# Shaping a nanobody against a Pseudomonas LprI family protein

The target was a lysozyme inhibitor LprI family protein from an unclassified Pseudomonas, or possibly one domain of it.

Target sequence: MDKASSTVAMSSCIQAETQLQDQRLNKVYKQLITKLESGPQKSLRDVQRQWIAYRDANCKFHVQASGGTMAQLEGGMCVLDMTRERAAELERVLSPGQ

The site was mostly helical, with a methionine-rich hydrophobic patch and charged residues around it. The binder was a nanobody of 117 residues.

Starting sequence: EVQLVESGGGLVQPGGSLRLSCAASGGTISNAIMGWFRQAPGKEREFVAAIKVSHGRTAYADSVKGRFTISADNSKNTAYLQMNSLKPEDTAVYYCAKLLDDGDFDWGQGTLVTVSS

Predicted structure:
């Protein structure tokens, strides 16, 4: 039980933090969409769609390259890390010079 | 099977800092997910932090985020947990763990951290 519960605890934490970072990202994305003129707004929508596809493909590649049965946890950590970084990046766009 | 030896535990006042080390032998950690867990008396073991050593990706429990930092040094085959802004609630035995291919862990013996004024 300790073995299965420890892996579940780690996975649950990664999933919960990913949900928080996804919410953070969606919040700043909506703020930017509201603030931007229509041209840059369209650009951001396109870029974000491409970024989501890239994140998913990149994390899949890293899981495949690792070659382990740790794939779900490693994939989860990759998605978490990239989502956290993207949220921070867009926050810097919203508030330059911070 | 990898042998893990934790060190760096001790008595510290609230607001203080400690750095835990987890030296691995019998295998490399370079391609592993390493973790720290803790267990306070009468409580279940709880997840603290994890790192994918090869890429440096990390995850943290909400209760320690912003205060604790997990890291690793491949040249020393060692993982670390830097613990800052310690609180009495952080008092526990801290265990280092290496995730295995089957989802089980290799565990260290634990190191006691006591945060008390």
């Amino acid at each position: 039980m300790d073995k299965a519960s420890s892996t579940v605890a780690m996975s649950s934490c990664i999933q919960a933090e990913t949900q928080l970072q996804d919410q953070r990202l969606n919040k700043v994305y909506k703020q930017l969409i509201t603030k931007l003129e229509s041209g840059p707004q369209k650009s951001l929508r396109d870029v974000q769609r491409q970024w989501i596809a890239y994140r998913d493909a990149n994390c899949k590649f890293h899981v495949q390259a690792s070659g382990g049965t740790m794939a779900q946890l490693e994939g989860g950590m990759c998605v978490l890390d990239m989502t956290r970084e993207r949220a921070a990046e867009l926050e810097r766009v919203l508030s330059p010079g911070q | 099977e990898v042998q893990l030896v934790e060190s760096g535990g001790g008595l510290v006042q609230p607001g203080g800092s400690l750095r835990l080390s987890c030296a691995a032998s019998g295998g490399t950690i370079s391609n592993a997910i390493m973790g720290w867990f803790r267990q306070a008396p009468g409580k279940e073991r709880e997840f603290v932090a994890a790192i994918k050593v090869s890429h440096g990706r990390t995850a943290y429990a909400d209760s320690v985020k912003g205060r604790f930092t997990i890291s690793a040094d491949n040249s020393k085959n060692t993982a670390y947990l830097q613990m800052n802004s310690l609180k009495p609630e952080d008092t526990a035995v801290y265990y280092c763990a290496k995730l295995l291919d089957d989802g089980d862990f290799d565990w260290g013996q634990g190191t006691l951290v006591t945060v008390s004024s």

All structures and binding effects here came from computation, not measurement. Residues are numbered sequentially along each chain, not by an antibody scheme. Each round mutated the binder and compared it with the baseline, the best design so far.

## CDR2 and CDR3 along the target helices

Round 1 put threonine in place of Arg57 and leucine in place of Gly103. The predicted binding verdict was an improvement, and both were kept. Arg57 had rested against target Cys78 and Asp81, whereas Thr57 packed against Met77, Leu80 and Asp81 and hydrogen-bonded to the aspartate. Its methyl and hydroxyl groups plausibly suited this mixed surface. Leu103 made little contact, but neighboring Asp102 gained backbone hydrogen bonds to target Thr7 and Thr69, so either mutation could have helped.

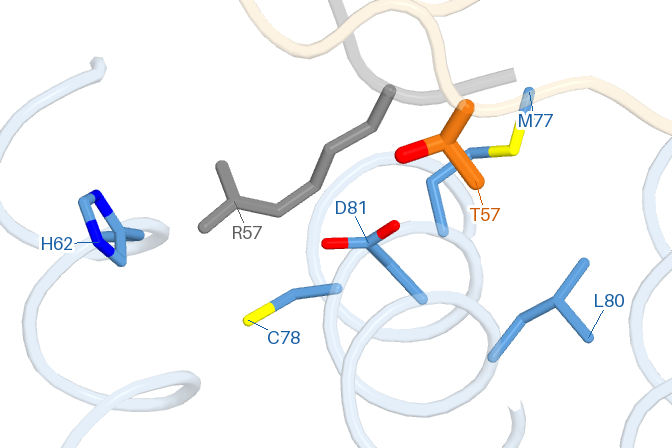
Threonine (new, orange) in place of Arg57 (old, gray), beside target Met77, Leu80 and Asp81 (blue). Here and below, any dashes link polar atoms that lie close in one sampled model; the text counts only contacts that most of the models share.

Round 2 scored lysine in place of Thr57 and tyrosine in place of Thr58. The verdict was a predicted loss. Tyr58 added packing against target Arg84, but Lys57 gave up target Leu80 and the Asp81 hydrogen bond without forming a salt bridge.

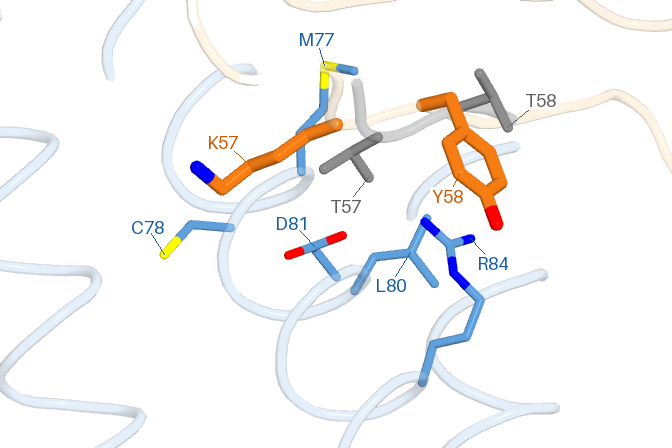
Lysine in place of Thr57 and tyrosine in place of Thr58, near target Asp81 and Arg84.

In round 3, isoleucine in place of Ala50 and glutamine in place of Leu99 sharply lowered predicted affinity. Gln99 still lay against target Met70 and Leu73, probably a poor setting for a polar amide. Ile50 added contact with target Met77, although its bulk may have crowded the patch.

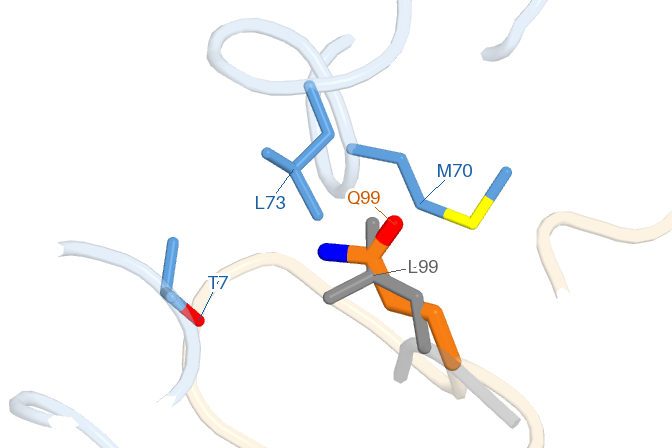
Glutamine in place of Leu99, near target Met70 and Leu73.

With arginine in place of His55 and leucine in place of Phe105, round 4 gave a binder predicted to be superior, which became the baseline. His55 had lacked a steady partner, while Arg55 formed a salt bridge with target Asp81. Leu105 kept target Ser6 and Thr7, lost Met10 and gained a backbone hydrogen bond to Lys3. The two contributions could not be separated.

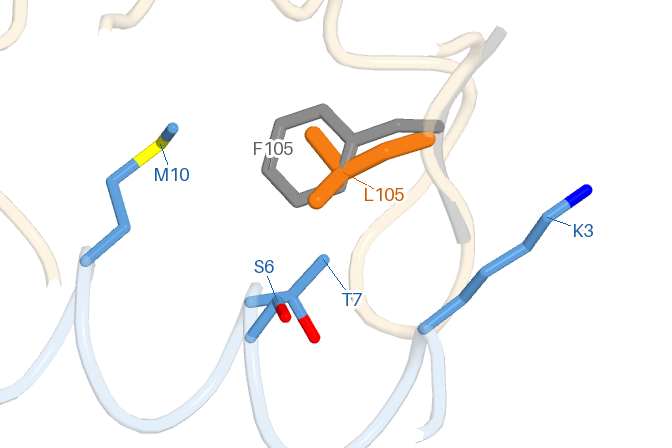
Leucine in place of Phe105, near target Lys3, Ser6, Thr7 and Met10.

## The hydrophobic patch and its charged rim

For glycine in place of Ile33 and aspartate in place of Gly35, the computed verdict in round 5 was much worse binding. The variant could not be placed reliably on the target. Ile33 had covered target Leu73, Glu74 and Met77, and Gly35 had grazed Met10, so lost packing and a charge beside the patch were both plausible causes.

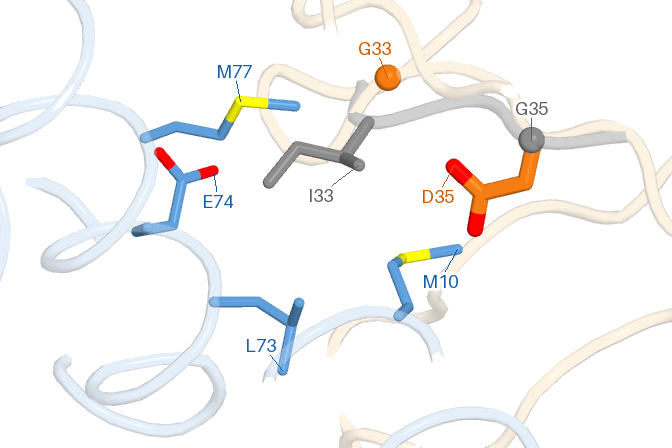
Glycine in place of Ile33 and aspartate in place of Gly35, overlaid on the earlier pose near target Met10, Leu73 and Met77.

Round 6 scored isoleucine in place of Lys52 and glutamine in place of Asp104, for a large predicted loss. Again the binding geometry was uncertain. Lys52 had paired with target Glu74 and Asp104 with target Lys3, and neutral replacements could sustain neither salt bridge.

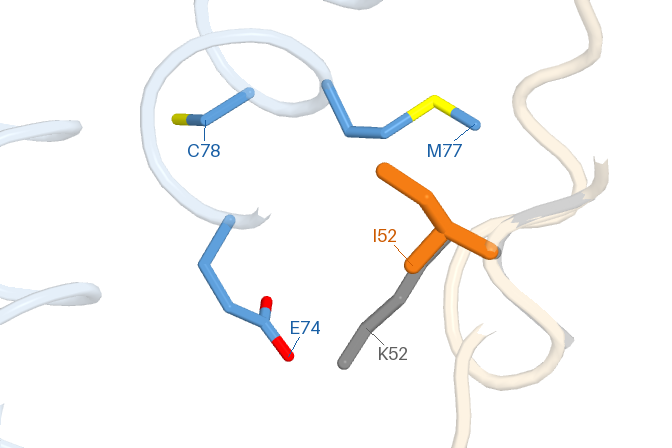
Isoleucine in place of Lys52, overlaid on the earlier pose near target Glu74 and Met77.

In round 7, lysine in place of Arg55 left predicted affinity about unchanged, and arginine stayed. The salt bridge to target Asp81 faded to a glancing contact, suggesting that this bridge was dispensable, at least while a positive charge remained nearby.

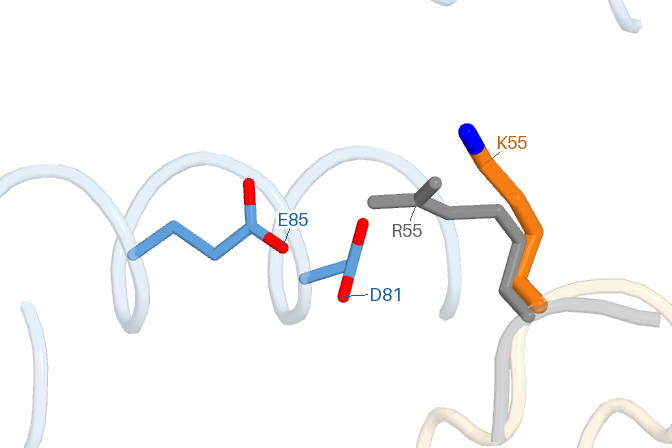
Lysine in place of Arg55, near target Asp81 and Glu85.

## CDR3 and the first turns of the target helices

With isoleucine in place of Gly35 and glycine in place of Asp102, the round 8 binder was predicted to be far inferior. Asp102 had hydrogen-bonded to the backbone of target Ala71, Gln72 and Leu73, apparently capping the helix, whose exposed amide groups would welcome a carboxylate. Glycine could bond only through its own backbone. Ile35 pressed on target Met10, while the binder shifted and its Phe37 and Ala50 lost that methionine.

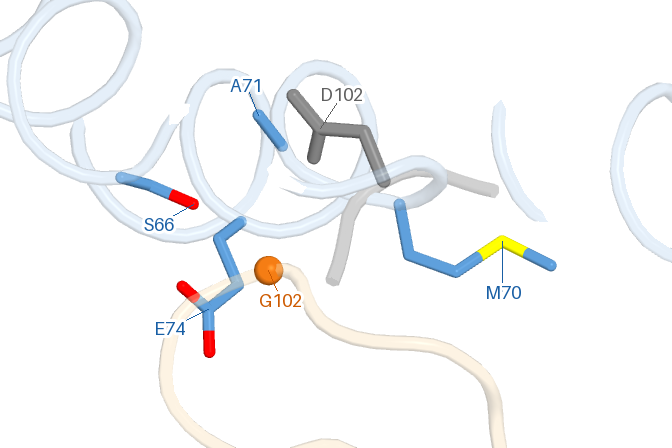
Glycine in place of Asp102, with the old binder overlaid on the new pose, near target Met70, Ala71 and Glu74.

Round 9 put methionine in place of Leu103 and tyrosine in place of Leu105. The modelled verdict was much weaker binding. Met103 touched target Ala4 but lacked leucine's backbone hydrogen bond to it. Tyr105 hydrogen-bonded to target Thr7, yet binder Trp107 lost target Ser6, perhaps displaced by the larger ring.

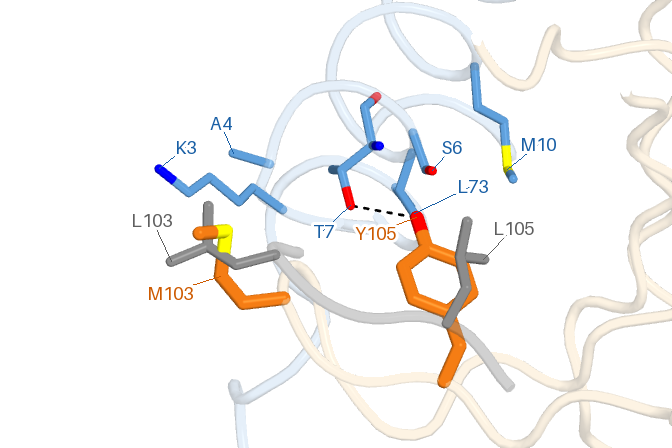
Methionine in place of Leu103 and tyrosine in place of Leu105, near target Ala4, Ser6 and Thr7.

Scoring phenylalanine in place of Asp102 and methionine in place of Leu105 in round 10 returned a large predicted loss. Phe102 could not cap the helix, and Met105 lost the backbone hydrogen bond to target Lys3. Like round 8, this pointed to the aspartate's value without isolating it.

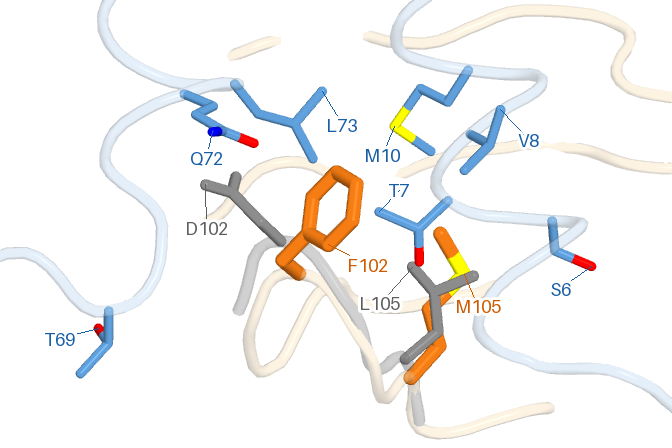
Phenylalanine in place of Asp102 and methionine in place of Leu105, near target Thr7, Gln72 and Leu73.

In round 11, asparagine in place of Leu100 and glycine in place of Leu103 lowered predicted affinity. Binder position 100 only skimmed the target before and after. Gly103 lost the backbone bond to target Ala4, and binder Asp102 lost those to target Thr7 and Thr69, so glycine may have loosened the loop.

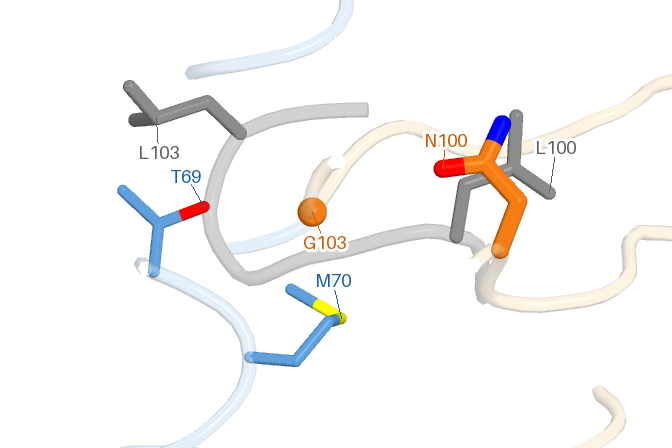
Asparagine in place of Leu100 and glycine in place of Leu103, with the old binder overlaid on the new pose, near target Thr69 and Met70.

## Packing around target Leu73

With phenylalanine in place of Ile33 and leucine in place of Ile51, round 12 produced a far inferior binder by prediction. Leu51, like isoleucine, merely brushed target Met77. Phe33 kept the old contacts and added target Met70, but binder Asp102 lost its backbone bonds to target Thr7 and Thr69. The ring may have nudged CDR3 aside.

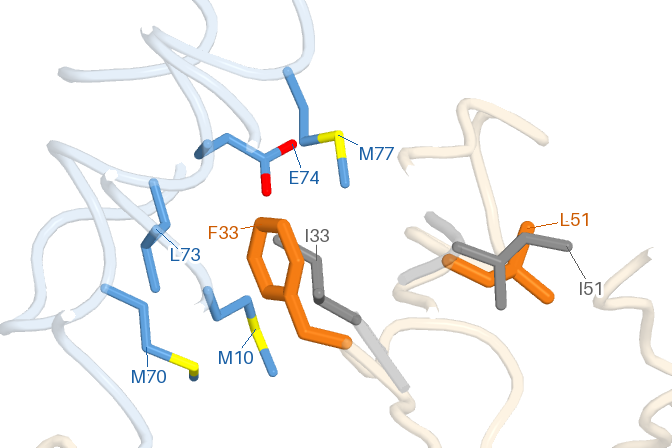
Phenylalanine in place of Ile33 and leucine in place of Ile51, near target Met70, Leu73 and Met77.

For methionine in place of Leu99, the computed verdict in round 13 was improved binding, and the mutation joined the baseline. Leucine had contacted target Met70 and Leu73. Methionine kept Leu73 and exchanged Met70 for Thr7 and Met10. Its flexible, nonpolar chain probably bridged the two helices better than branched leucine or polar glutamine.

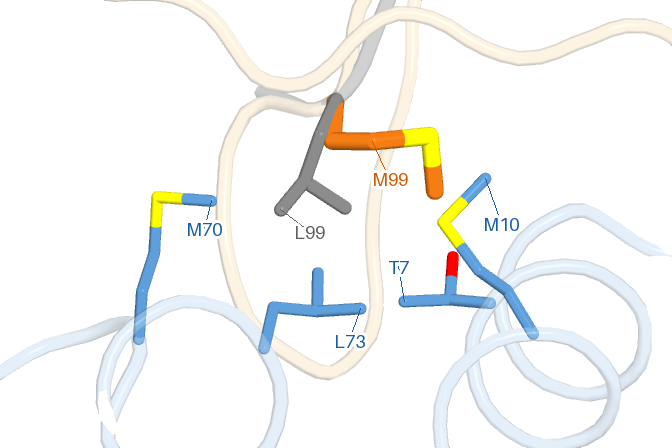
Methionine in place of Leu99, among target Thr7, Met10, Met70 and Leu73.

Round 14 scored glycine in place of Lys52 and leucine in place of Met99. The verdict was a predicted loss. Gly52 gave up the salt bridge to target Glu74 and most contact with Met77, while Leu99 no longer reached target Met10. Because leucine undid the previous gain, the cost of losing lysine remained unclear.

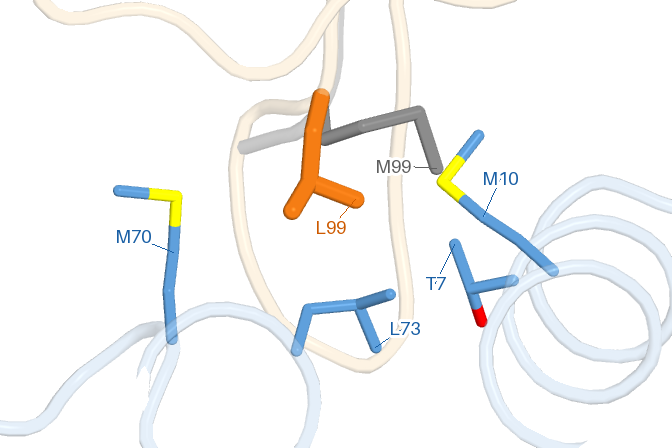
Leucine in place of Met99, among target Thr7, Met10, Met70 and Leu73.

## The edges at target Lys3 and Asp81

In round 15, glutamine in place of Leu105 lowered predicted affinity. Gln105 still packed against target Lys3 and hydrogen-bonded to its backbone and to Thr7, but binder Leu103 lost its hold on target Ala4. The new bonds probably did not repay that loss and the cost of stripping water from the amide.

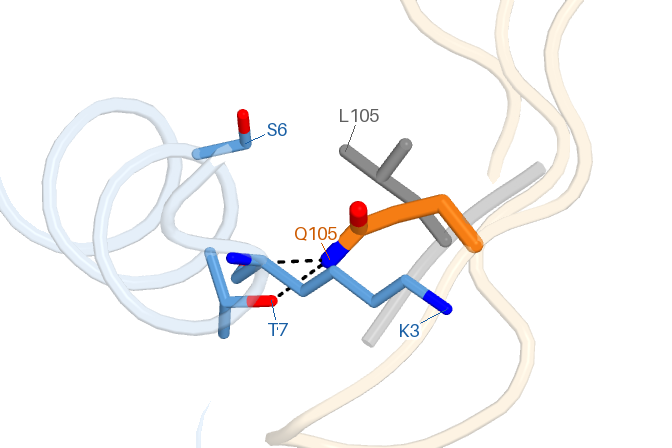
Glutamine in place of Leu105, near target Lys3, Ser6 and Thr7.

With alanine in place of Thr57 and histidine in place of Asp104, the round 16 binder was expected to be far inferior. Ala57 still touched target Asp81 but lost the hydrogen bond, along with Met77 and Leu80. His104 lost the salt bridge to target Lys3. Either change could have caused the decline.

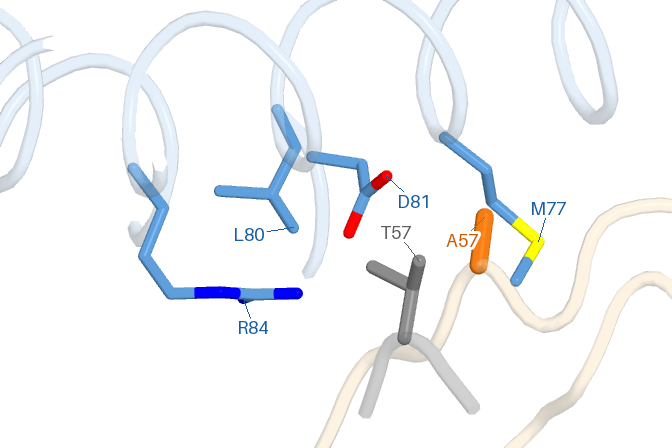
Alanine in place of Thr57, near target Met77, Leu80 and Asp81.

## The whole interface

The best design came from round 13 and carried Arg55, Thr57, Met99, Leu103 and Leu105. It was predicted to bind far better than the start, with a confidently modelled interface.

Final sequence: EVQLVESGGGLVQPGGSLRLSCAASGGTISNAIMGWFRQAPGKEREFVAAIKVSRGTTAYADSVKGRFTISADNSKNTAYLQMNSLKPEDTAVYYCAKMLDDLDLDWGQGTLVTVSS

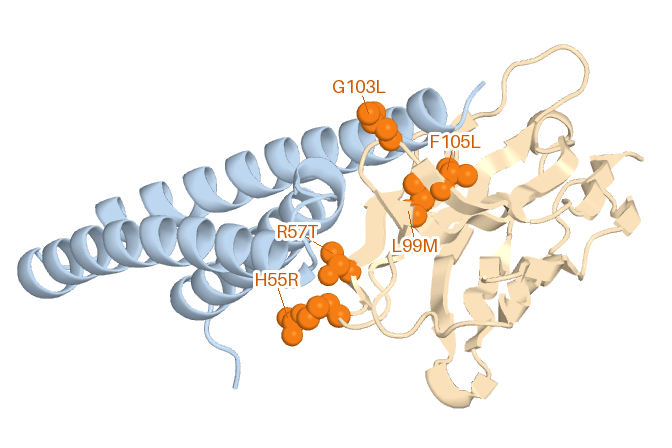
The final complex, with the target pale blue, the binder pale orange and the mutated side chains as orange spheres.

The predictions favored nonpolar cover for target Met10, Leu73 and Met77, supplied by binder Ile33, Phe37, Phe47, Ala50 and Met99. Around that core, they favored Asp102 as a helix cap, Lys52 opposite target Glu74, Asp104 opposite target Lys3, and Thr57 plus a positive residue at 55 near target Asp81. Leucines suited binder positions 103 and 105. The preferences at 99 and 105 had support from single mutations, while most others rested on pairs or contacts alone.

The predictions disfavored designs that put polar groups against the hydrophobic patch, added bulk at binder positions 33, 35 or 50, or removed the charges at 52, 102 or 104. A new contact was often a poor trade when it disturbed the backbone hydrogen bonds of CDR3.